# Mutational analysis of a minibinder against ribosome-recycling factor

The starting design is a 69-residue minibinder that lays two helices against ribosome-recycling factor. All structures and outcomes described here are computed, and none has been measured.

Target sequence: MAKPELNKYKDRMDKAVAALKDDFSGLRTGRASASLLDQIVVDAYGSTMGITSCAAISVPEPRMINVNVWDKGLVIAVEKAIRNSGLGLNPITDGTTLRVPIPALTEERRKDLVKVAGKYAETQRIAVRNVRREAMDDLKKAEKASEISEDEEKKGGTEVQGFTDAAIKRIDEMLKSKEVEIMQV

Starting design: SEEEKERERRRILRYLGPIFETMRNLMQLIAELAGKKSPGAKKLFRQATHVLKGFYAVAMKNMERLAAL

Here is the predicted structure of the unmutated complex.
């Protein structure tokens, strides 16, 4: 394959690295924000409701989110949805109000964030490896169809492996840097 | 089976009571807040209206399920 044809695989690998950067930007903890909960979905009466459709969310203090559930029958479902969201939040129920403390970065919170960062990095490593596999399969097919020589297949394979190694190295460096950032703050 | 359908009908009817009660309470709150100009009242009006729309959607889905049985 000509070099422009292999660049599509490099571009896809670069997109996986960019996706990891976006994922890591979501791990920054700031002060409490109502938008923190926007993606949470609640199992409500056989259907699903976004959390903002079943509760009023306010931020009375910099590290506290109040979730005022309009329907007392949904309080347990809302609490469970927040707890299971993967955000490391532990709501405190008081009648129909859920108080959601946003902790300062403790050692435990830092460990949780490091685990999430590790999962994000592994997801993107898998994506990079899948692109490599597809590229190697495409090179083999092109050689079998006599569109490229055996030497051209080998050269293309070496180039794709180079792209792969660079992308994996970049992902590993990004993860290590993020882990240091999380553990030092 | 007709027994499974009747069980599902009873489940849906048990859901609709709380849904409608919550909708009634929200409509009363919205009416009390209507026309008030304070920023707090306006914010709560918008929040209550948004929540009411969510419960309306859930009520409609449950009524559609009931009608299909």
């Amino acid at each position: 394959m000509a070099k422009p044809e292999l660049n599509k695989y490099k571009d896809r690998m670069d997109k996986a690295v960019a996706a990891l950067k976006d994922d890591f930007s979501g791990l920054r903890t700031g002060r409490a924000s109502a938008s923190l909960l926007d993606q949470i979905v609640v199992d409500a009466y056989g259907s699903t409701m976004g959390i903002t459709s079943c509760a009023a969310i306010s931020v009375p203090e910099p590290r506290m989110i109040n979730v005022n559930v309009w329907d007392k029958g949904l309080v347990i479902a809302v609490e469970k949805a927040i707890r299971n969201s993967g955000l490391g939040l532990n709501p405190i129920t008081d009648g129909t109000t859920l108080r959601v403390p946003i902790p300062a970065l403790t050692e435990e919170r830092r460990k949780d964030l490091v685990k999430v960062a590790g999962k994000y990095a592994e997801t993107q490593r898998i994506a990079v490896r899948n692109v490599r596999r597809e590229a190697m399969d495409d090179l083999k097919k092109a050689e079998k169809a006599s569109e490229i020589s055996e030497d051209e297949e080998k050269k293309g394979g070496t180039e794709v492996q180079g792209f792969t190694d660079a992308a994996i190295k970049r992902i590993d460096e990004m993860l290590k840097s993020k882990e240091v950032e999380i553990m030092q703050v | 089976s007709e027994e499974e359908k009747e069980r599902e009908r009873r489940r849906i009817l048990r859901y609709l009571g709380p849904i409608f009660e919550t909708m009634r309470n929200l409509m009363q709150l919205i009416a009390e807040l209507a026309g008030k100009k304070s920023p707090g009242a306006k914010k709560l009006f918008r929040q209550a209206t948004h929540v009411l729309k969510g419960f309306y959607a859930v009520a409609m889905k449950n009524m559609e399920r009931l009608a299909a049985l």

On the binder's first helix, Y15, P18 and I19 gather around target Y45, T22 hydrogen-bonds to target D71, and L26 and L29 rest against target W70. On the second, L44, A48 and V51 also meet W70, while F55 and V58 cover target M49 and its neighbours. Binder H50 and N62 hydrogen-bond to target T52 and the Y45 backbone, respectively.

Each step mutates the parent, meaning the best design so far. Mutations always refer to binder residues.

## 1. P18A

P18A is predicted to be beneficial and becomes the parent. Alanine touches target Y45 as proline did, and binder F55 loses its contact with target C54. The contacts do not explain the gain, but replacing proline restores a backbone amide hydrogen and may steady the first helix.

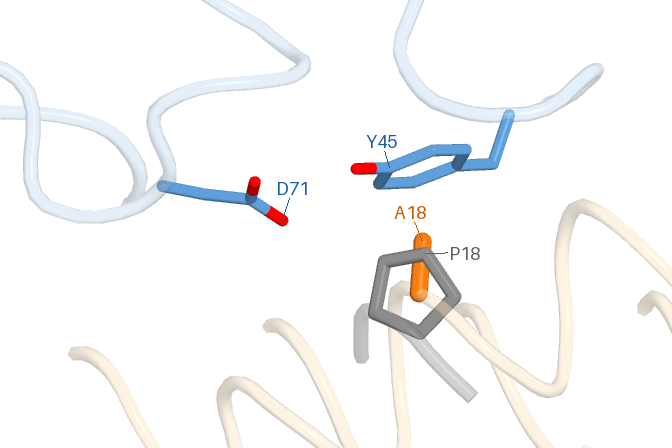
P18A near target Y45 and D71, with the old side chain gray, the new one orange and target residues blue. The close-ups each come from a single predicted structure, whose polar contacts are dashed; the description keeps to bonds found in a majority of the models.

## 2. V58P

V58P brings a large predicted loss, leaving no reliable binding pose. Valine lies against target S47 and M49. Proline probably distorts the second helix just where it meets these residues.

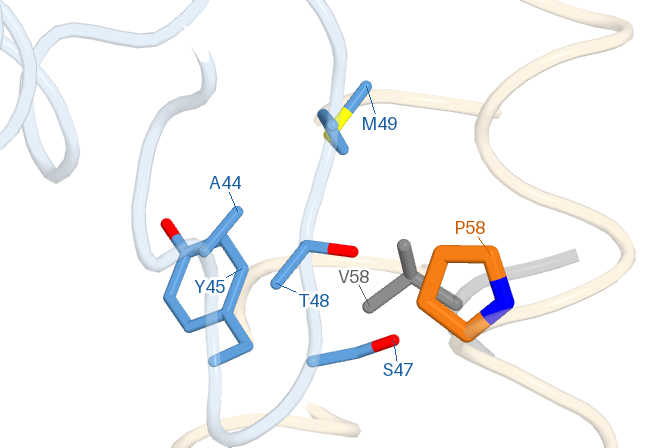
V58P laid onto the parent's pose, near target Y45, S47 and M49.

## 3. Q47E/H50K

Q47E/H50K is predicted to be strongly deleterious, and the binder cannot be placed with confidence. In the parent, Q47 grazes target A56 and W70, and H50 hydrogen-bonds to target S53. A flexible lysine may reproduce that bond poorly, although this step cannot separate the two mutations.

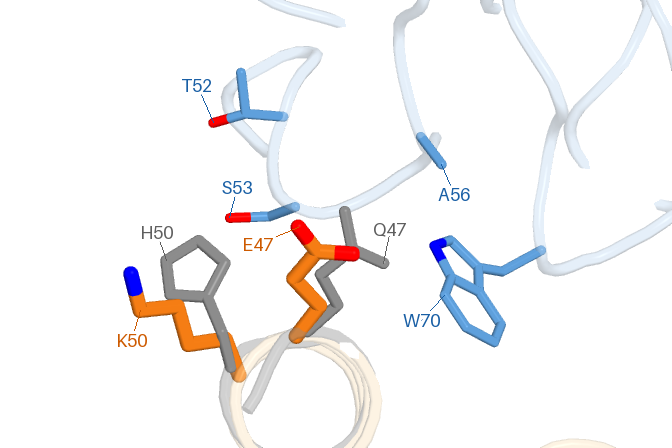
Q47E/H50K laid onto the parent's pose, near target T52, S53, A56 and W70.

## 4. N62D

With N62D, the modelled interaction gets much weaker and the pose becomes uncertain. Asparagine hydrogen-bonds to the backbone of target Y45. Aspartate has nearly the same shape but is charged and cannot donate a hydrogen bond, which suggests that the neutral amide matters.

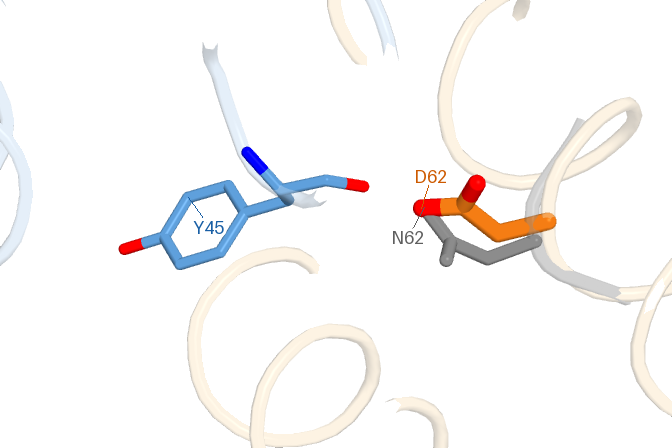
N62D laid onto the parent's pose, beside target Y45.

## 5. Y15Q/A18D

Y15Q/A18D gives a large predicted loss, with no dependable pose. Both parent residues on the first helix contact target Y45. Placing a charge at position 18, close to that aromatic ring, may be costly, but either mutation could be responsible.

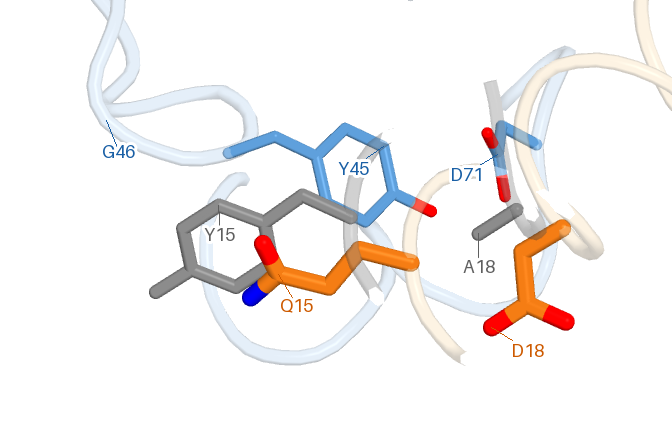
Y15Q/A18D near target Y45, G46 and D71.

## 6. Q47S/R65N

The modelled interaction weakens sharply with Q47S/R65N, and no clear pose remains. Q47 only skims target A56 and W70, as R65 does target Y45 and G46. Shorter side chains may fall out of reach, though such light contacts hardly account for the size of the loss.

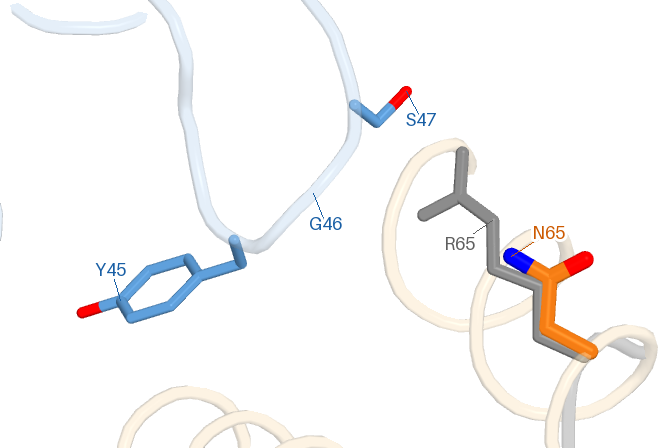
R65N laid onto the parent's pose, near target Y45, G46 and S47.

## 7. N62W

N62W is predicted to be highly deleterious, leaving the binder without a settled position. The bulky indole probably cannot recreate asparagine's bond to the target Y45 backbone. Together with step 4, this suggests that both size and polarity matter here.

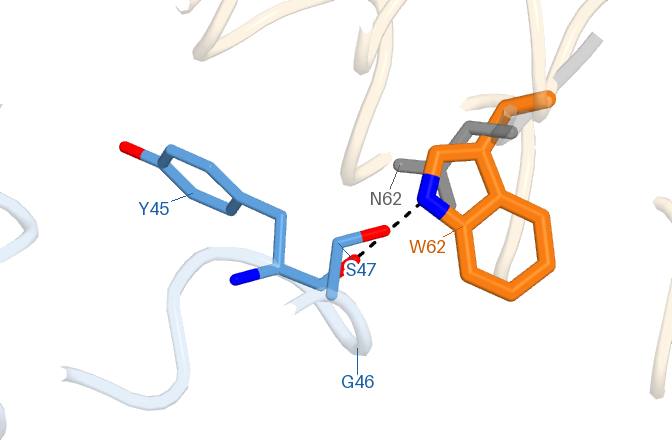
N62W near target Y45, G46 and S47.

## 8. Q47M

Q47M produces a large predicted loss and an unreliable pose. Methionine is about as long as glutamine but lacks its amide. A polar tip may therefore be preferred near target A56 and W70, although the parent's faint contacts do not show why.

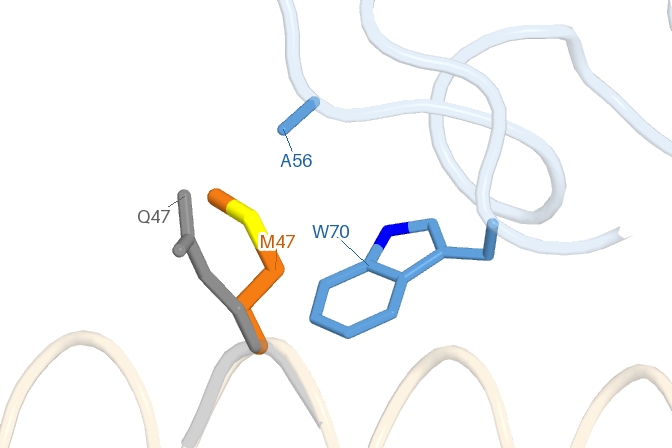
Q47M laid onto the parent's pose, near target A56 and W70.

## 9. H50Y/V51Y

H50Y/V51Y makes the modelled interaction far weaker, with no convincing placement. H50 bonds to target S53, while V51 sits against S53 and W70. Two tyrosines plausibly overfill this part of the second helix's binding face, though their separate effects are unknown.

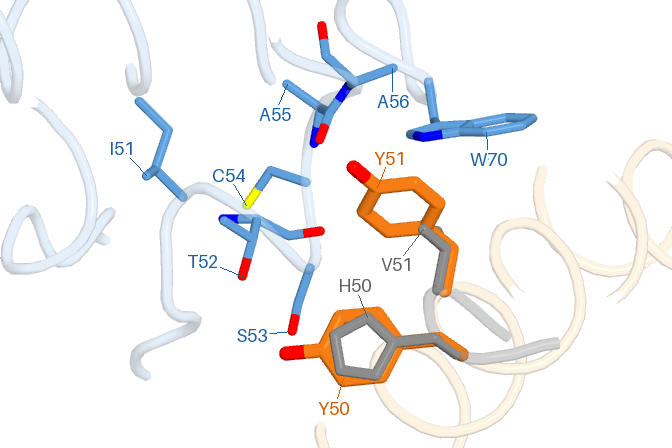
H50Y/V51Y laid onto the parent's pose, near target T52, S53, A56 and W70.

## 10. Y15F

Y15F is predicted to be strongly deleterious, and confidence in the pose is lost. Only a hydroxyl is removed from the ring that meets target Y45. That hydroxyl makes no evident bond to the target, so the contacts leave the result unexplained.

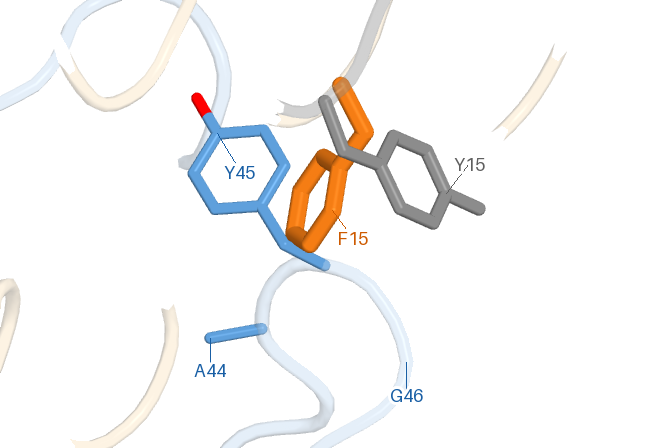
Y15F laid onto the parent's pose, near target A44, Y45 and G46.

## 11. F55W/R65M

A large predicted loss follows F55W/R65M, which yields no trustworthy pose. F55 fits among target M49, D71 and L74, where tryptophan may be too large. Methionine also removes the positive charge beside target Y45 and G46, so the cause is ambiguous.

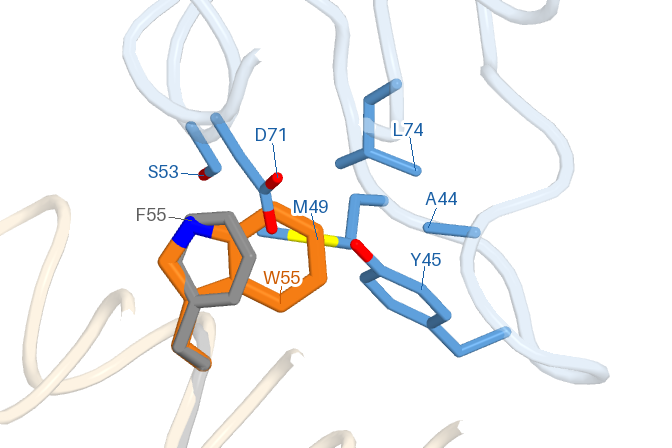
F55W laid onto the parent's pose, near target M49, D71 and L74.

## 12. A48V

With A48V, the modelled interaction gets much weaker and the binder has no well-defined position. Alanine just brushes target W70. Branched valine may crowd the indole, and it is also less suited to a helix.

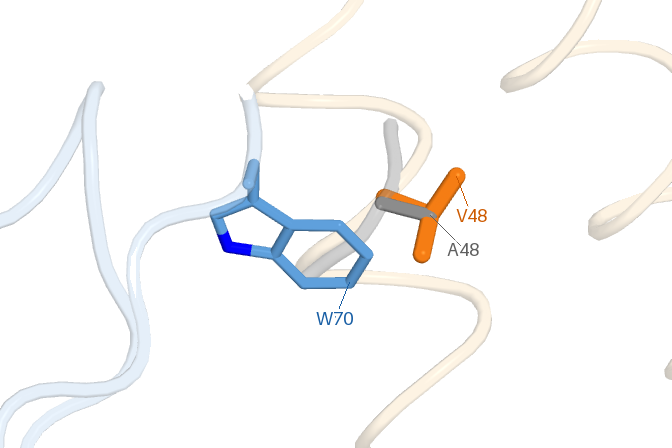
A48V laid onto the parent's pose, beside target W70.

## 13. L29Y/N62E

L29Y/N62E is predicted to be severely deleterious, and no secure pose is found. It alters both the leucine against target W70 and the asparagine bonded to the target Y45 backbone. The loss is consistent with the other substitutions of N62, but the larger tyrosine may contribute.

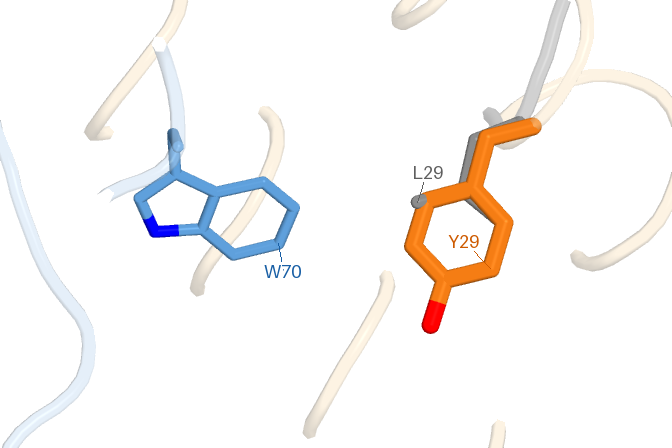
L29Y laid onto the parent's pose, beside target W70.

## 14. L26I/V58M

L26I/V58M gives a large predicted loss, so the P18A design remains the parent. Isoleucine still touches target W70. Methionine keeps valine's contact with target M49 but exchanges S47 for A44 and Y45. Either change in shape may spoil the fit, but the contacts do not settle the cause.

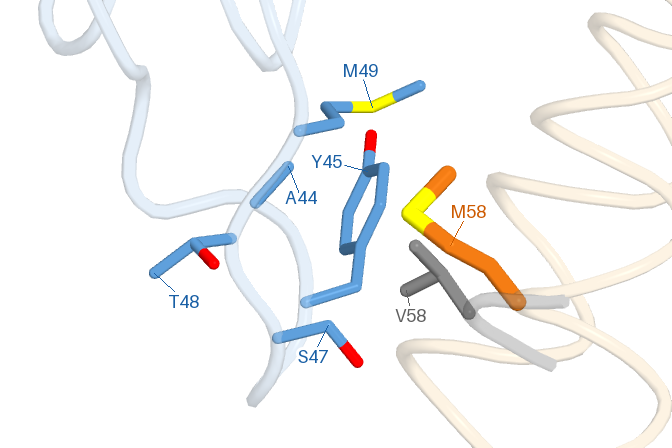
V58M near target A44, Y45, S47 and M49.

## 15. Q47E/V51G

Q47E/V51G is predicted to be beneficial, and both mutations are carried forward. Where glutamine made glancing contacts, E47 rests on target A56 and hydrogen-bonds to the backbone of target I57, in a strand. G51 retains little of valine's contact with target S53 and W70.

Elsewhere, binder K43 gains a bond to the I57 backbone, H50 and T22 gain packing against target S53 and W70, respectively, and L44 leaves W70. Removing the valine side chain may let the helix settle closer, although neither mutation is tested alone. Q47E also appeared in step 3, so its partner mutation evidently matters.

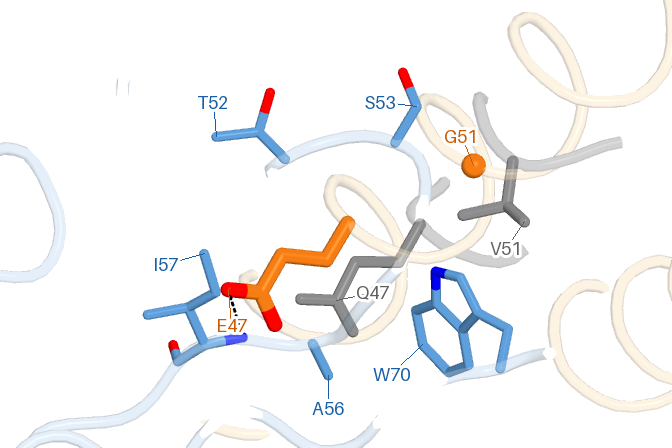
Q47E/V51G near target S53, A56, I57 and W70.

## 16. Y15D/R65K

The modelled interaction gets stronger with Y15D/R65K, which becomes the parent. D15 still contacts target Y45, so an aromatic ring is not required in this background. K65 keeps arginine's bond to the target G46 backbone but loses the packing on G46 and the bond to target S47 that arginine makes in the parent. These sparser contacts do not explain the gain, and neither mutation can be credited alone.

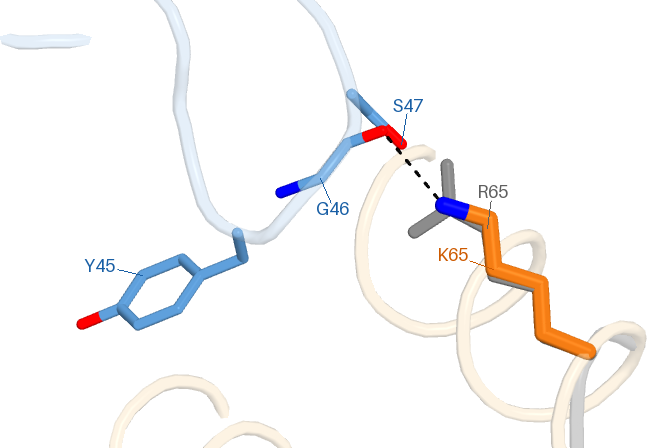
R65K near target Y45, G46 and S47.

## 17. E47Q/K65R

E47Q/K65R is predicted to be neutral, and the parent is retained. Q47 keeps glutamate's contact with target A56 and its bond to the I57 backbone. R65 keeps the G46 backbone bond, packs against G46 and adds bonds to target S47 and the Y45 backbone, while binder K43 loses its bond to I57.

Unless the two reversions offset each other, neither the charge at 47 nor the choice of lysine at 65 is decisive. This points indirectly to V51G and Y15D as sources of the preceding gains.

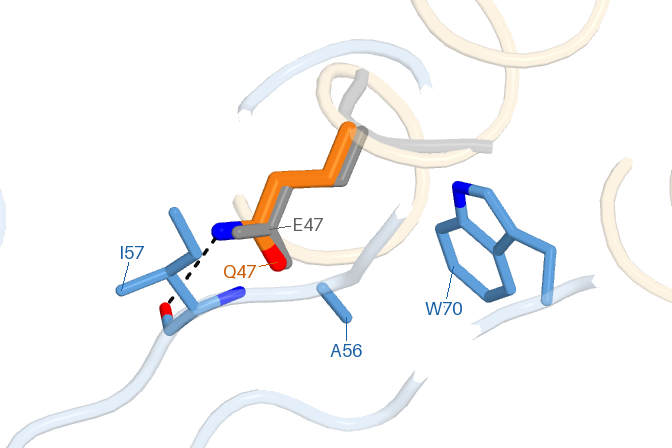
E47Q near target A56, I57 and W70.

## The resulting design and the target's preferences

The best design comes from step 16 and carries Y15D, P18A, Q47E, V51G and R65K. It is predicted to be far better than the start, with a confidently modelled interface.

Final design: SEEEKERERRRILRDLGAIFETMRNLMQLIAELAGKKSPGAKKLFREATHGLKGFYAVAMKNMEKLAAL

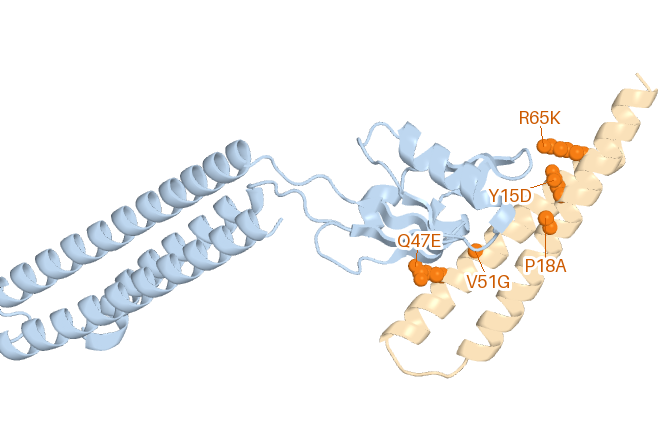
The final complex, with the target pale blue, the binder pale orange and side chains that differ from the start as orange spheres.

The predictions favor a binder that encloses two aromatic loop residues of the target, Y45 and W70, with modestly sized side chains. Binder D15, A18 and I19 meet Y45, while T22, L26, L29 and A48 surround W70. Between these sites, F55 and V58 provide hydrophobic cover for target M49. Small residues are favored at binder positions 18, 48 and 51.

Hydrogen bonds complete the modelled interface. The favored binder residues are asparagine at 62 for the Y45 backbone, lysine or arginine at 65 for the G46 backbone, and glutamate or glutamine at 47 for the I57 backbone, joined there by K43. Binder H50 bonds to target T52 and S53, and T22 to target D71.

The predictions disfavor proline in the contacting helices, the tested replacements for N62, phenylalanine at 15, methionine at 47 and valine at 48. Larger residues at 29, 50, 51, 55 and 58 also warrant caution, although that evidence comes only from paired mutations.